Interviewer: How does a small protein cover a hydrophobic patch while accommodating the charged groups, mostly acidic, that surround it? That is the problem at this site on the ribonuclease VapC.

The target sequence is: MKVLDANFLIDYLNGEPAVERYYEANDGDREVWIAPAPAYAEALVGVGNLPDASVDDAIGALAWTEVYAVDEAVSEEAGYVADEVGAEGPFLDGVDATVAAVGRELDSPVVSADGDLTHDETRKVVEVENYRSPDPKR

The starting minibinder, 89 residues long, is: SSIEEDAEEFYNLVKELAEGKVSIEEVKKFMDYLVSRYPWTKPMREAVIALYKAVRRGVKSGDNEEMLKKVKEFVEKLKNAYRDYLASQ

This is the structural model for those sequences.
């Protein structure tokens, strides 16, 4: 399984070539693609804030993802992730920490190009693959 | 093997996990096998995610009885989703 951050979803909706290359390189037709609910909401809110974009079209375009609900257990795990990243790591915002918590719950890589999620200290507590990197697992 | 045989094997594998006889990696490997063998529909993906979630939370909580109850429930959902797929062919 792969856990997607909000920027991956936004880049997909915008037709970003890095997303297509990552999908093809990772056997995308046989993969399970997880969209944590906060990341999914952020991508759709971004569409909804645009005057000429359709939220319904974006929902349809993202139908290949599995939206993952955030309950009390995932919320608590997000706090533990931020604590374990610690003072030498980045300050994870609520969405980044929650995306990482879903990655830990599912024992699955977070797919992100975000500087905080791809930080070396974050990578000590959850697997991260940078879809914009020539070597995503670095 | 049939879907019923694979479902029974998965349930027995989770029982062995609860007894400390197998690792979480072996459980995940069997889930990857289920994915590679069966056609994928949205309900089947939902069932597989729910199965893995039930196992991970059960291991963390140590509540093996609740874990096995949930795994049995979601195994039936996976089988039903596969039957619905076959009926739509």

Designer: The binder lays helix 3 across target strand residues V32, I34, E66 and Y68, with helix 2 and the connecting loop alongside. All structures and binding effects here are computed, so they are plausible estimates rather than measurements. Each trial mutates the incumbent, the best design so far, and is compared with it.

Interviewer: What does K53L do in helix 3?

Designer: Predicted binding is greatly reduced. K53 rests against target Y68, whereas the leucine variant cannot be placed reliably on the target. Leucine may be a poor substitute for lysine's long, flexible, charged side chain.

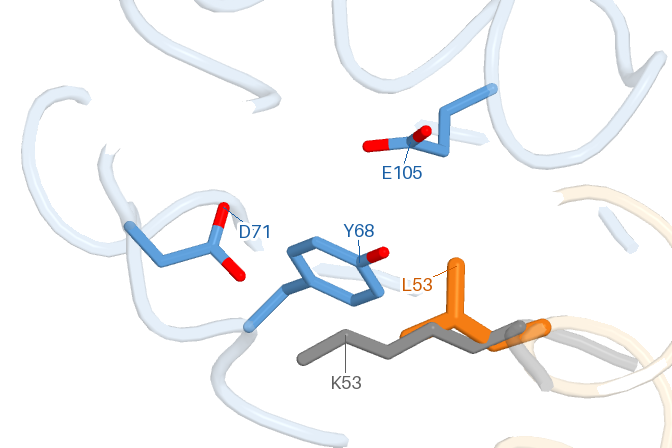
K53L near target Y68, D71 and E105, with the old side chain gray, the new one orange and target residues blue. Dashes in these pictures mark polar contacts in a single prediction; only those that persist from model to model count as bonds in the text.

Interviewer: And I49F, a turn earlier?

Designer: The modelled interaction gets much weaker. I49 nestles among target V32, I34, E66 and Y68, and with phenylalanine no dependable arrangement emerges. The ring is hydrophobic too, but probably has the wrong size and shape for this space.

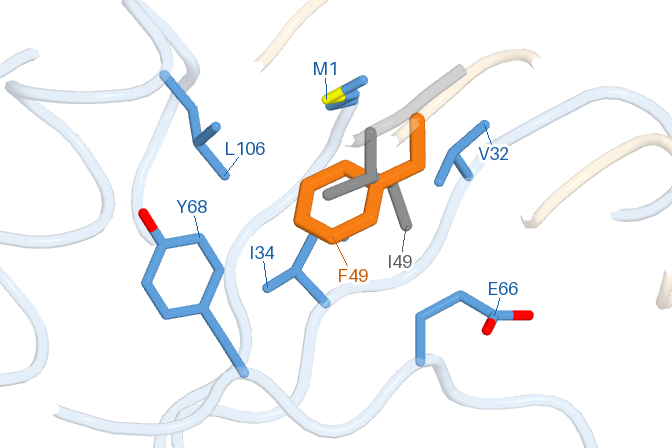
I49F among target M1, V32, I34, E66, Y68 and L106.

Interviewer: What about its neighbour, with V48L?

Designer: Predicted binding is improved, and V48L joins the incumbent. Valine has no consistent partner, while leucine reaches target M1, which binder I49 now touches as well. The extra carbon plausibly extends the hydrophobic packing toward that methionine.

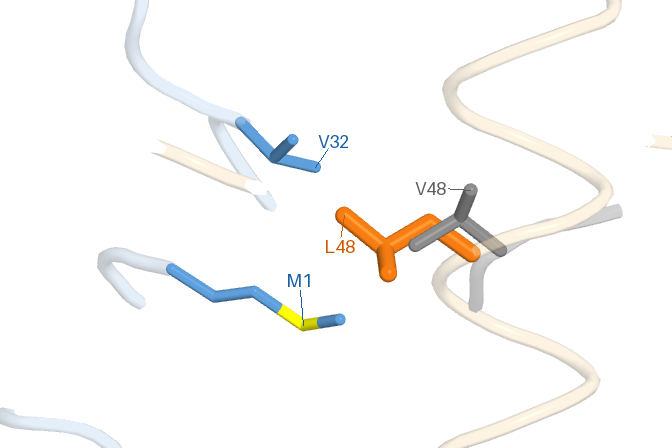
V48L beside target M1 and V32.

Interviewer: How does R45P fare in the same helix?

Designer: It is predicted to be very harmful. R45 lies against target V32 and forms a salt bridge with target E66. The proline variant has no trustworthy docking geometry. Proline removes the charge and a backbone hydrogen bond donor, so both pairing and helix shape may suffer.

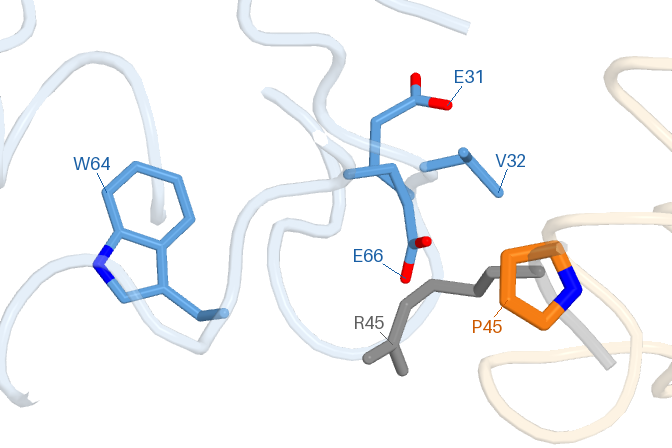
R45P near target E31, V32, W64 and E66.

Interviewer: What happens in the loop with W40D?

Designer: Predicted binding is reduced. W40 leans on target R30 and hydrogen bonds to its backbone. Aspartate finds no lasting contact, and binder R45 loses its packing against target V32. A short side chain presumably cannot span the gap that tryptophan fills.

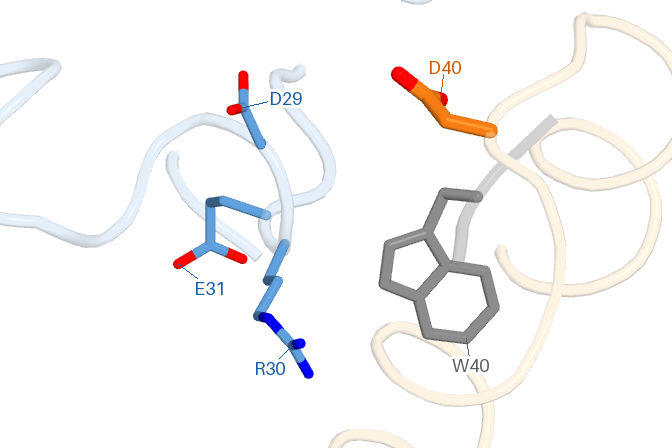
W40D beside target D29, R30 and E31.

Interviewer: And R57K, which keeps the charge?

Designer: The modelled interaction becomes far weaker. From helix 3, R57 makes salt bridges with target D71 and E105; with lysine, the binder's placement is uncertain. Arginine's broad guanidinium group may link these carboxylates in a way that a single amino group cannot.

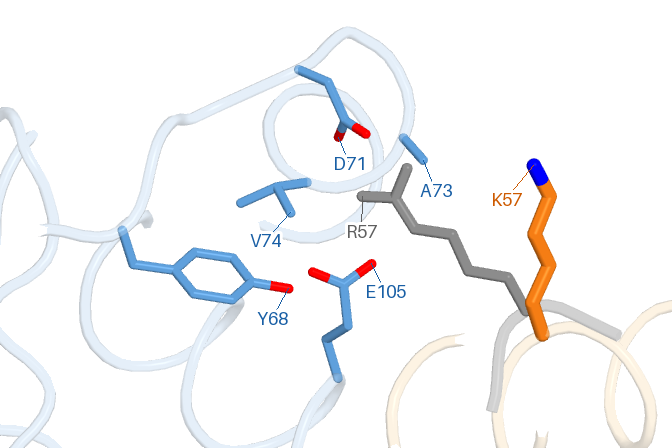
R57K near target Y68, D71, A73, V74 and E105.

Interviewer: What follows from Y52D in helix 3?

Designer: A large drop in predicted binding. Y52 covers target L106, and the aspartate variant settles into no convincing complex. Replacing an aromatic ring with a small charged group likely leaves that leucine without a suitable partner.

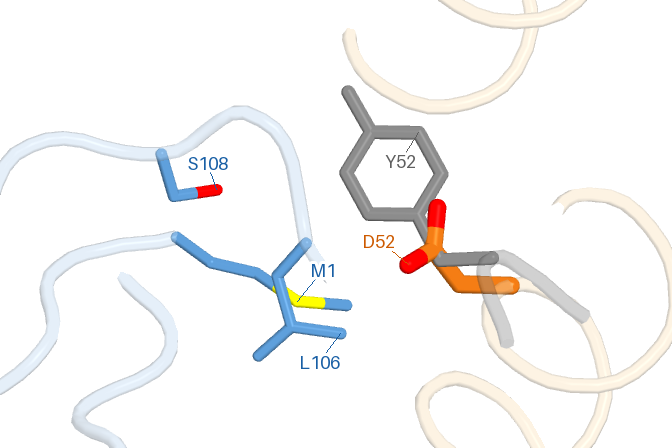
Y52D near target M1, L106 and S108.

Interviewer: How about R56H, a turn further along?

Designer: Predicted binding falls sharply. R56 hydrogen bonds to the backbone of target R104 and E105. Histidine packs against target E105, L106 and D107 but lacks those bonds, probably because it is too short. Gains elsewhere, including a backbone hydrogen bond from binder V35 to target R30, do not compensate.

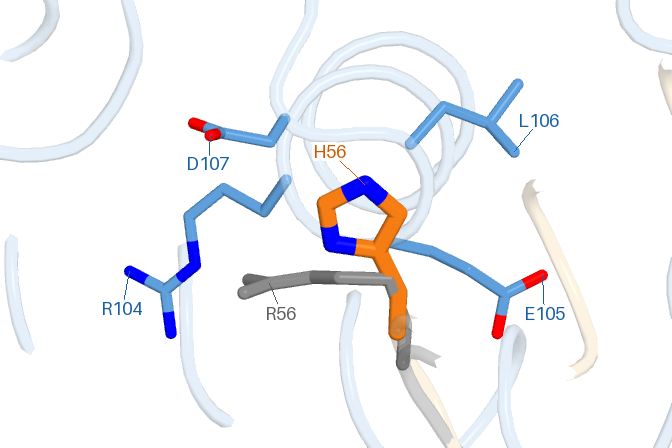
R56H beside target R104, E105, L106 and D107.

Interviewer: What does K42H do in the loop?

Designer: The modelled interaction gets much stronger, so the incumbent now carries V48L+K42H. Lysine's salt bridge to target E66 gives way to a hydrogen bond and packing against the same residue. Binder V35, P39 and W40 also gain contacts with target M1, R30 and D29, respectively. The compact ring may let this whole stretch sit closer.

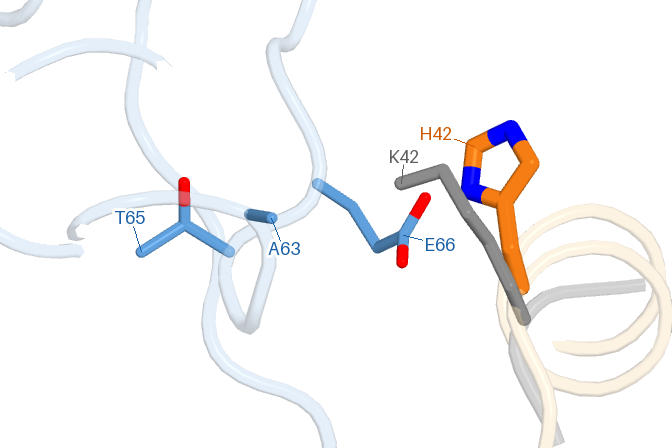
K42H near target A63, T65 and E66.

Interviewer: And V35A in helix 2?

Designer: That mutation is predicted to be severely harmful. V35 fits against target M1, E31 and V32, whereas alanine only grazes target R30 and V32. Binder P39 also parts from target R30. Valine's branches appear to fill space that a lone methyl leaves empty.

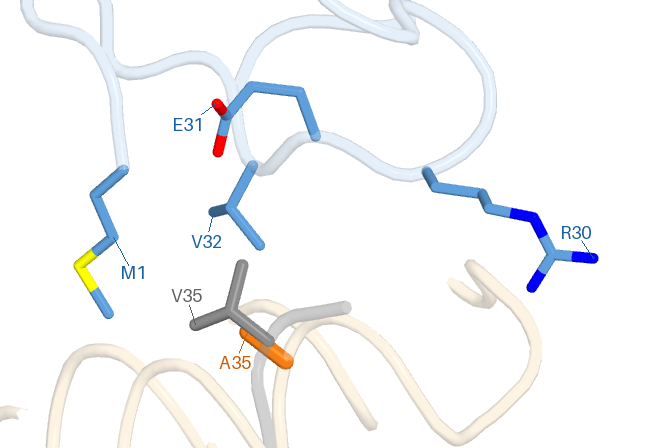
V35A among target M1, R30, E31 and V32.

Interviewer: What does K53L do on the present incumbent?

Designer: Predicted binding is again greatly reduced. Leucine sits against target E105 and L106 instead of Y68, and binder R56 loses its hydrogen bond to the target E105 backbone. This suggests that leucine both abandons lysine's partner and disturbs a neighbour.

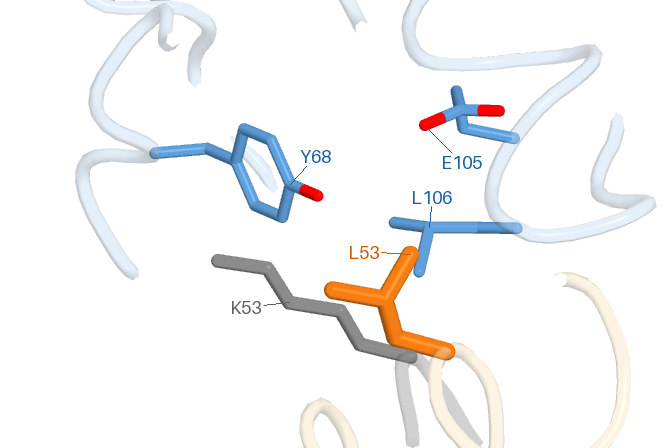
K53L beside target Y68, E105 and L106.

Interviewer: Back in the loop, what about W40S?

Designer: The modelled interaction weakens greatly. Here W40 rests on target D29, while serine merely brushes target D29 and E31. Binder V35 loses target M1 and binder P39 loses target R30, although binder M31 picks up that methionine. As with aspartate, lost bulk seems to unsettle the surrounding packing.

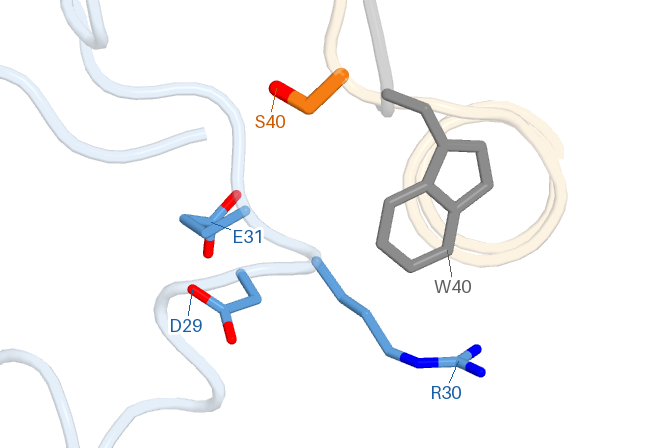
W40S near target D29, R30 and E31.

Interviewer: How does Y52W compare?

Designer: It is predicted to be helpful and is kept, making the incumbent V48L+K42H+Y52W. Tryptophan retains the packing against target L106, reaches target M1 and hydrogen bonds to the L106 backbone. Its larger ring and NH donor seem suited to a nonpolar surface beside exposed backbone. Elsewhere, binder M31 gains target M1, the backbone of binder R37 bonds to target R30, and binder W40 moves from target D29 to V32.

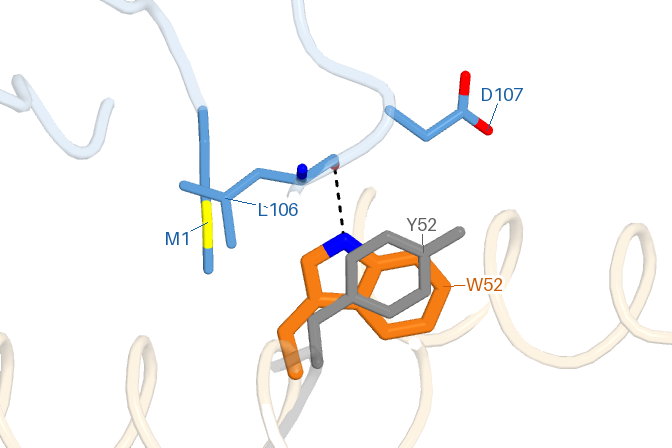
Y52W beside target M1, L106 and D107.

Interviewer: What is the effect of K28N in helix 2?

Designer: Predicted binding drops steeply. K28 lies against target D107, but asparagine has no stable partner. Binder M31 and R37 also lose the contacts just described. Lysine's reach, and perhaps its charge near an aspartate, may help hold helix 2 in position.

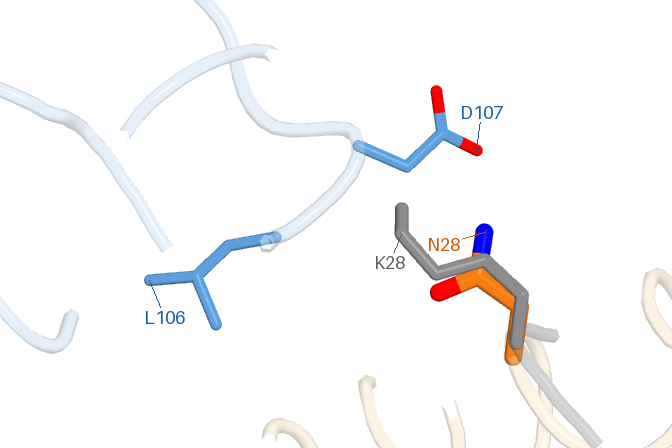
K28N near target L106 and D107.

Interviewer: And W52K?

Designer: The modelled interaction is far weaker. Tryptophan spans target M1 and L106, while the lysine variant has no well-defined position on the target. Together with Y52D, this suggests a need for aromatic surface that neither charged side chain supplies.

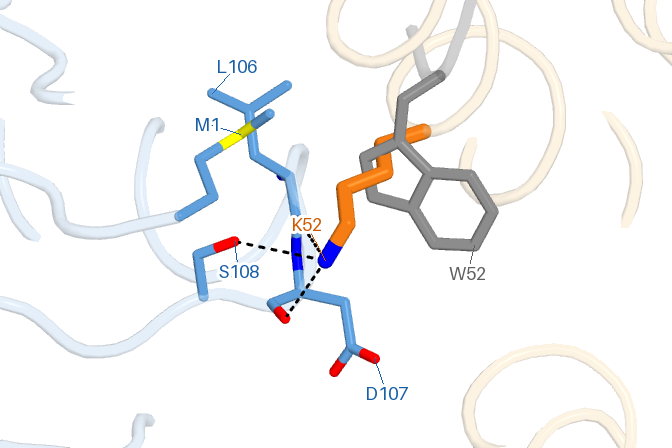
W52K near target M1, L106, D107 and S108.

Interviewer: What happens with I49M?

Designer: Predicted binding is reduced. Methionine keeps target I34, E66 and Y68 but loses isoleucine's contacts with target M1 and V32. Binder R45 also gives up hydrogen bonds to the backbone of target A63 and T65. An unbranched, flexible chain probably fills this space less snugly.

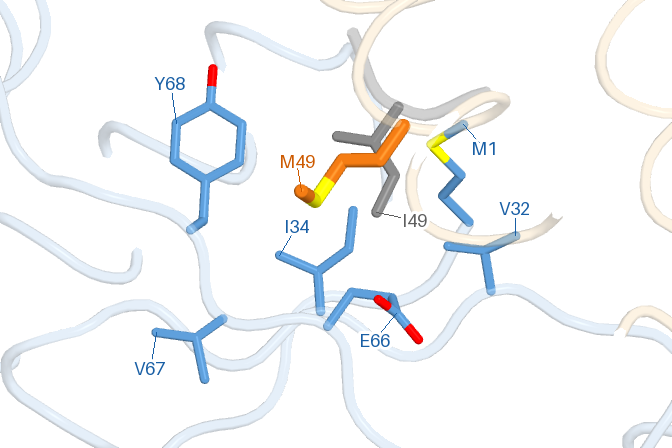
I49M among target M1, V32, I34, E66 and Y68.

Interviewer: And I49G at the same position?

Designer: It is predicted to be highly harmful, and no credible bound arrangement is found. Glycine removes the side chain that touches target M1, V32, I34, E66 and Y68, and it can loosen a helix. Taken with phenylalanine and methionine, it points to a preference for isoleucine's size and shape.

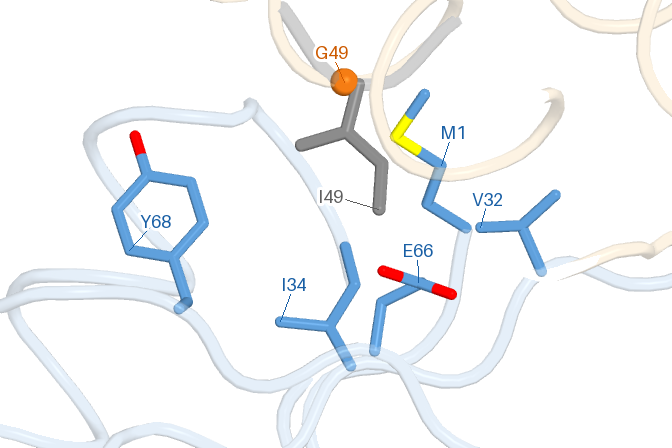
I49G laid onto the earlier design's pose, with target M1, V32, I34, E66 and Y68.

Interviewer: What about reversing a charge in helix 3 with E46R?

Designer: Predicted binding is essentially unchanged, and the incumbent stays. Binder E46 touches target E66 despite their like charges, whereas arginine only skims target E66 and V67. Any relief from repulsion may be offset as binder W40 loses target V32 and binder R45 loses its bonds to the target backbone.

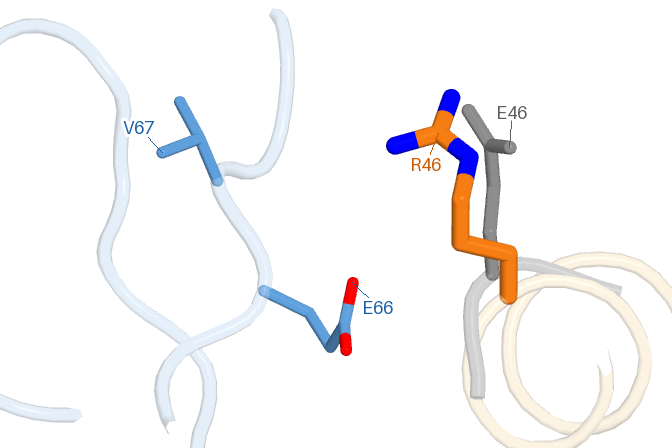
E46R beside target E66 and V67.

Interviewer: Which design ranks best overall?

Designer: V48L+K42H+Y52W, with predicted binding greatly improved over the start and a confidently modelled interface.

Its sequence is: SSIEEDAEEFYNLVKELAEGKVSIEEVKKFMDYLVSRYPWTHPMREALIALWKAVRRGVKSGDNEEMLKKVKEFVEKLKNAYRDYLASQ

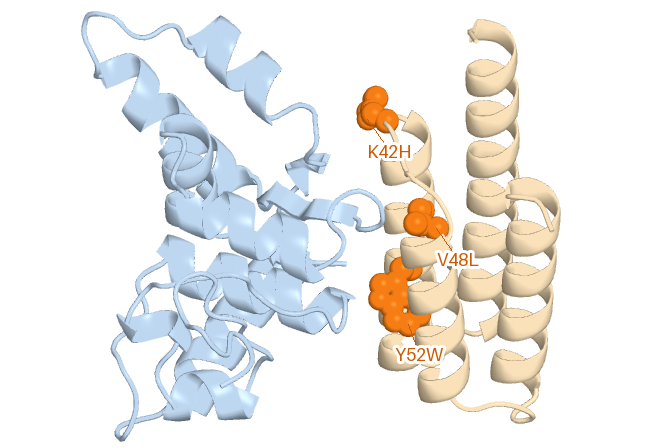
The whole final complex, with the target pale blue, the binder pale orange and the side chains of V48L+K42H+Y52W as orange spheres.

Interviewer: So what does this target want from a binder?

Designer: The predictions favor a closely fitted hydrophobic centre. On the binder, that means branched I49 against the target strands, V35 against target M1 and V32, bulky W40 in the loop, and an aromatic at 52, preferably tryptophan, over target M1 and L106. Leucine is favored over valine at 48, although it has no steady target contact in the final model.

Around that centre, they favor polar side chains of particular reach and shape. Binder H42 and R45 engage target E66, binder R56 bonds to the backbone of target R104 and E105, and binder R57 pairs with target D71 and E105. Lysines at binder 28 and 53 lie against target D107 and Y68, respectively, while position 46 tolerates either charge tried.

The predictions argue against shrinking the packing residues, reshaping 49, putting a charge at 52 or placing proline at 45. They also disfavor shortening the long basic side chains at 28, 53, 56 and 57, where even trading R57 for lysine carries a large predicted cost.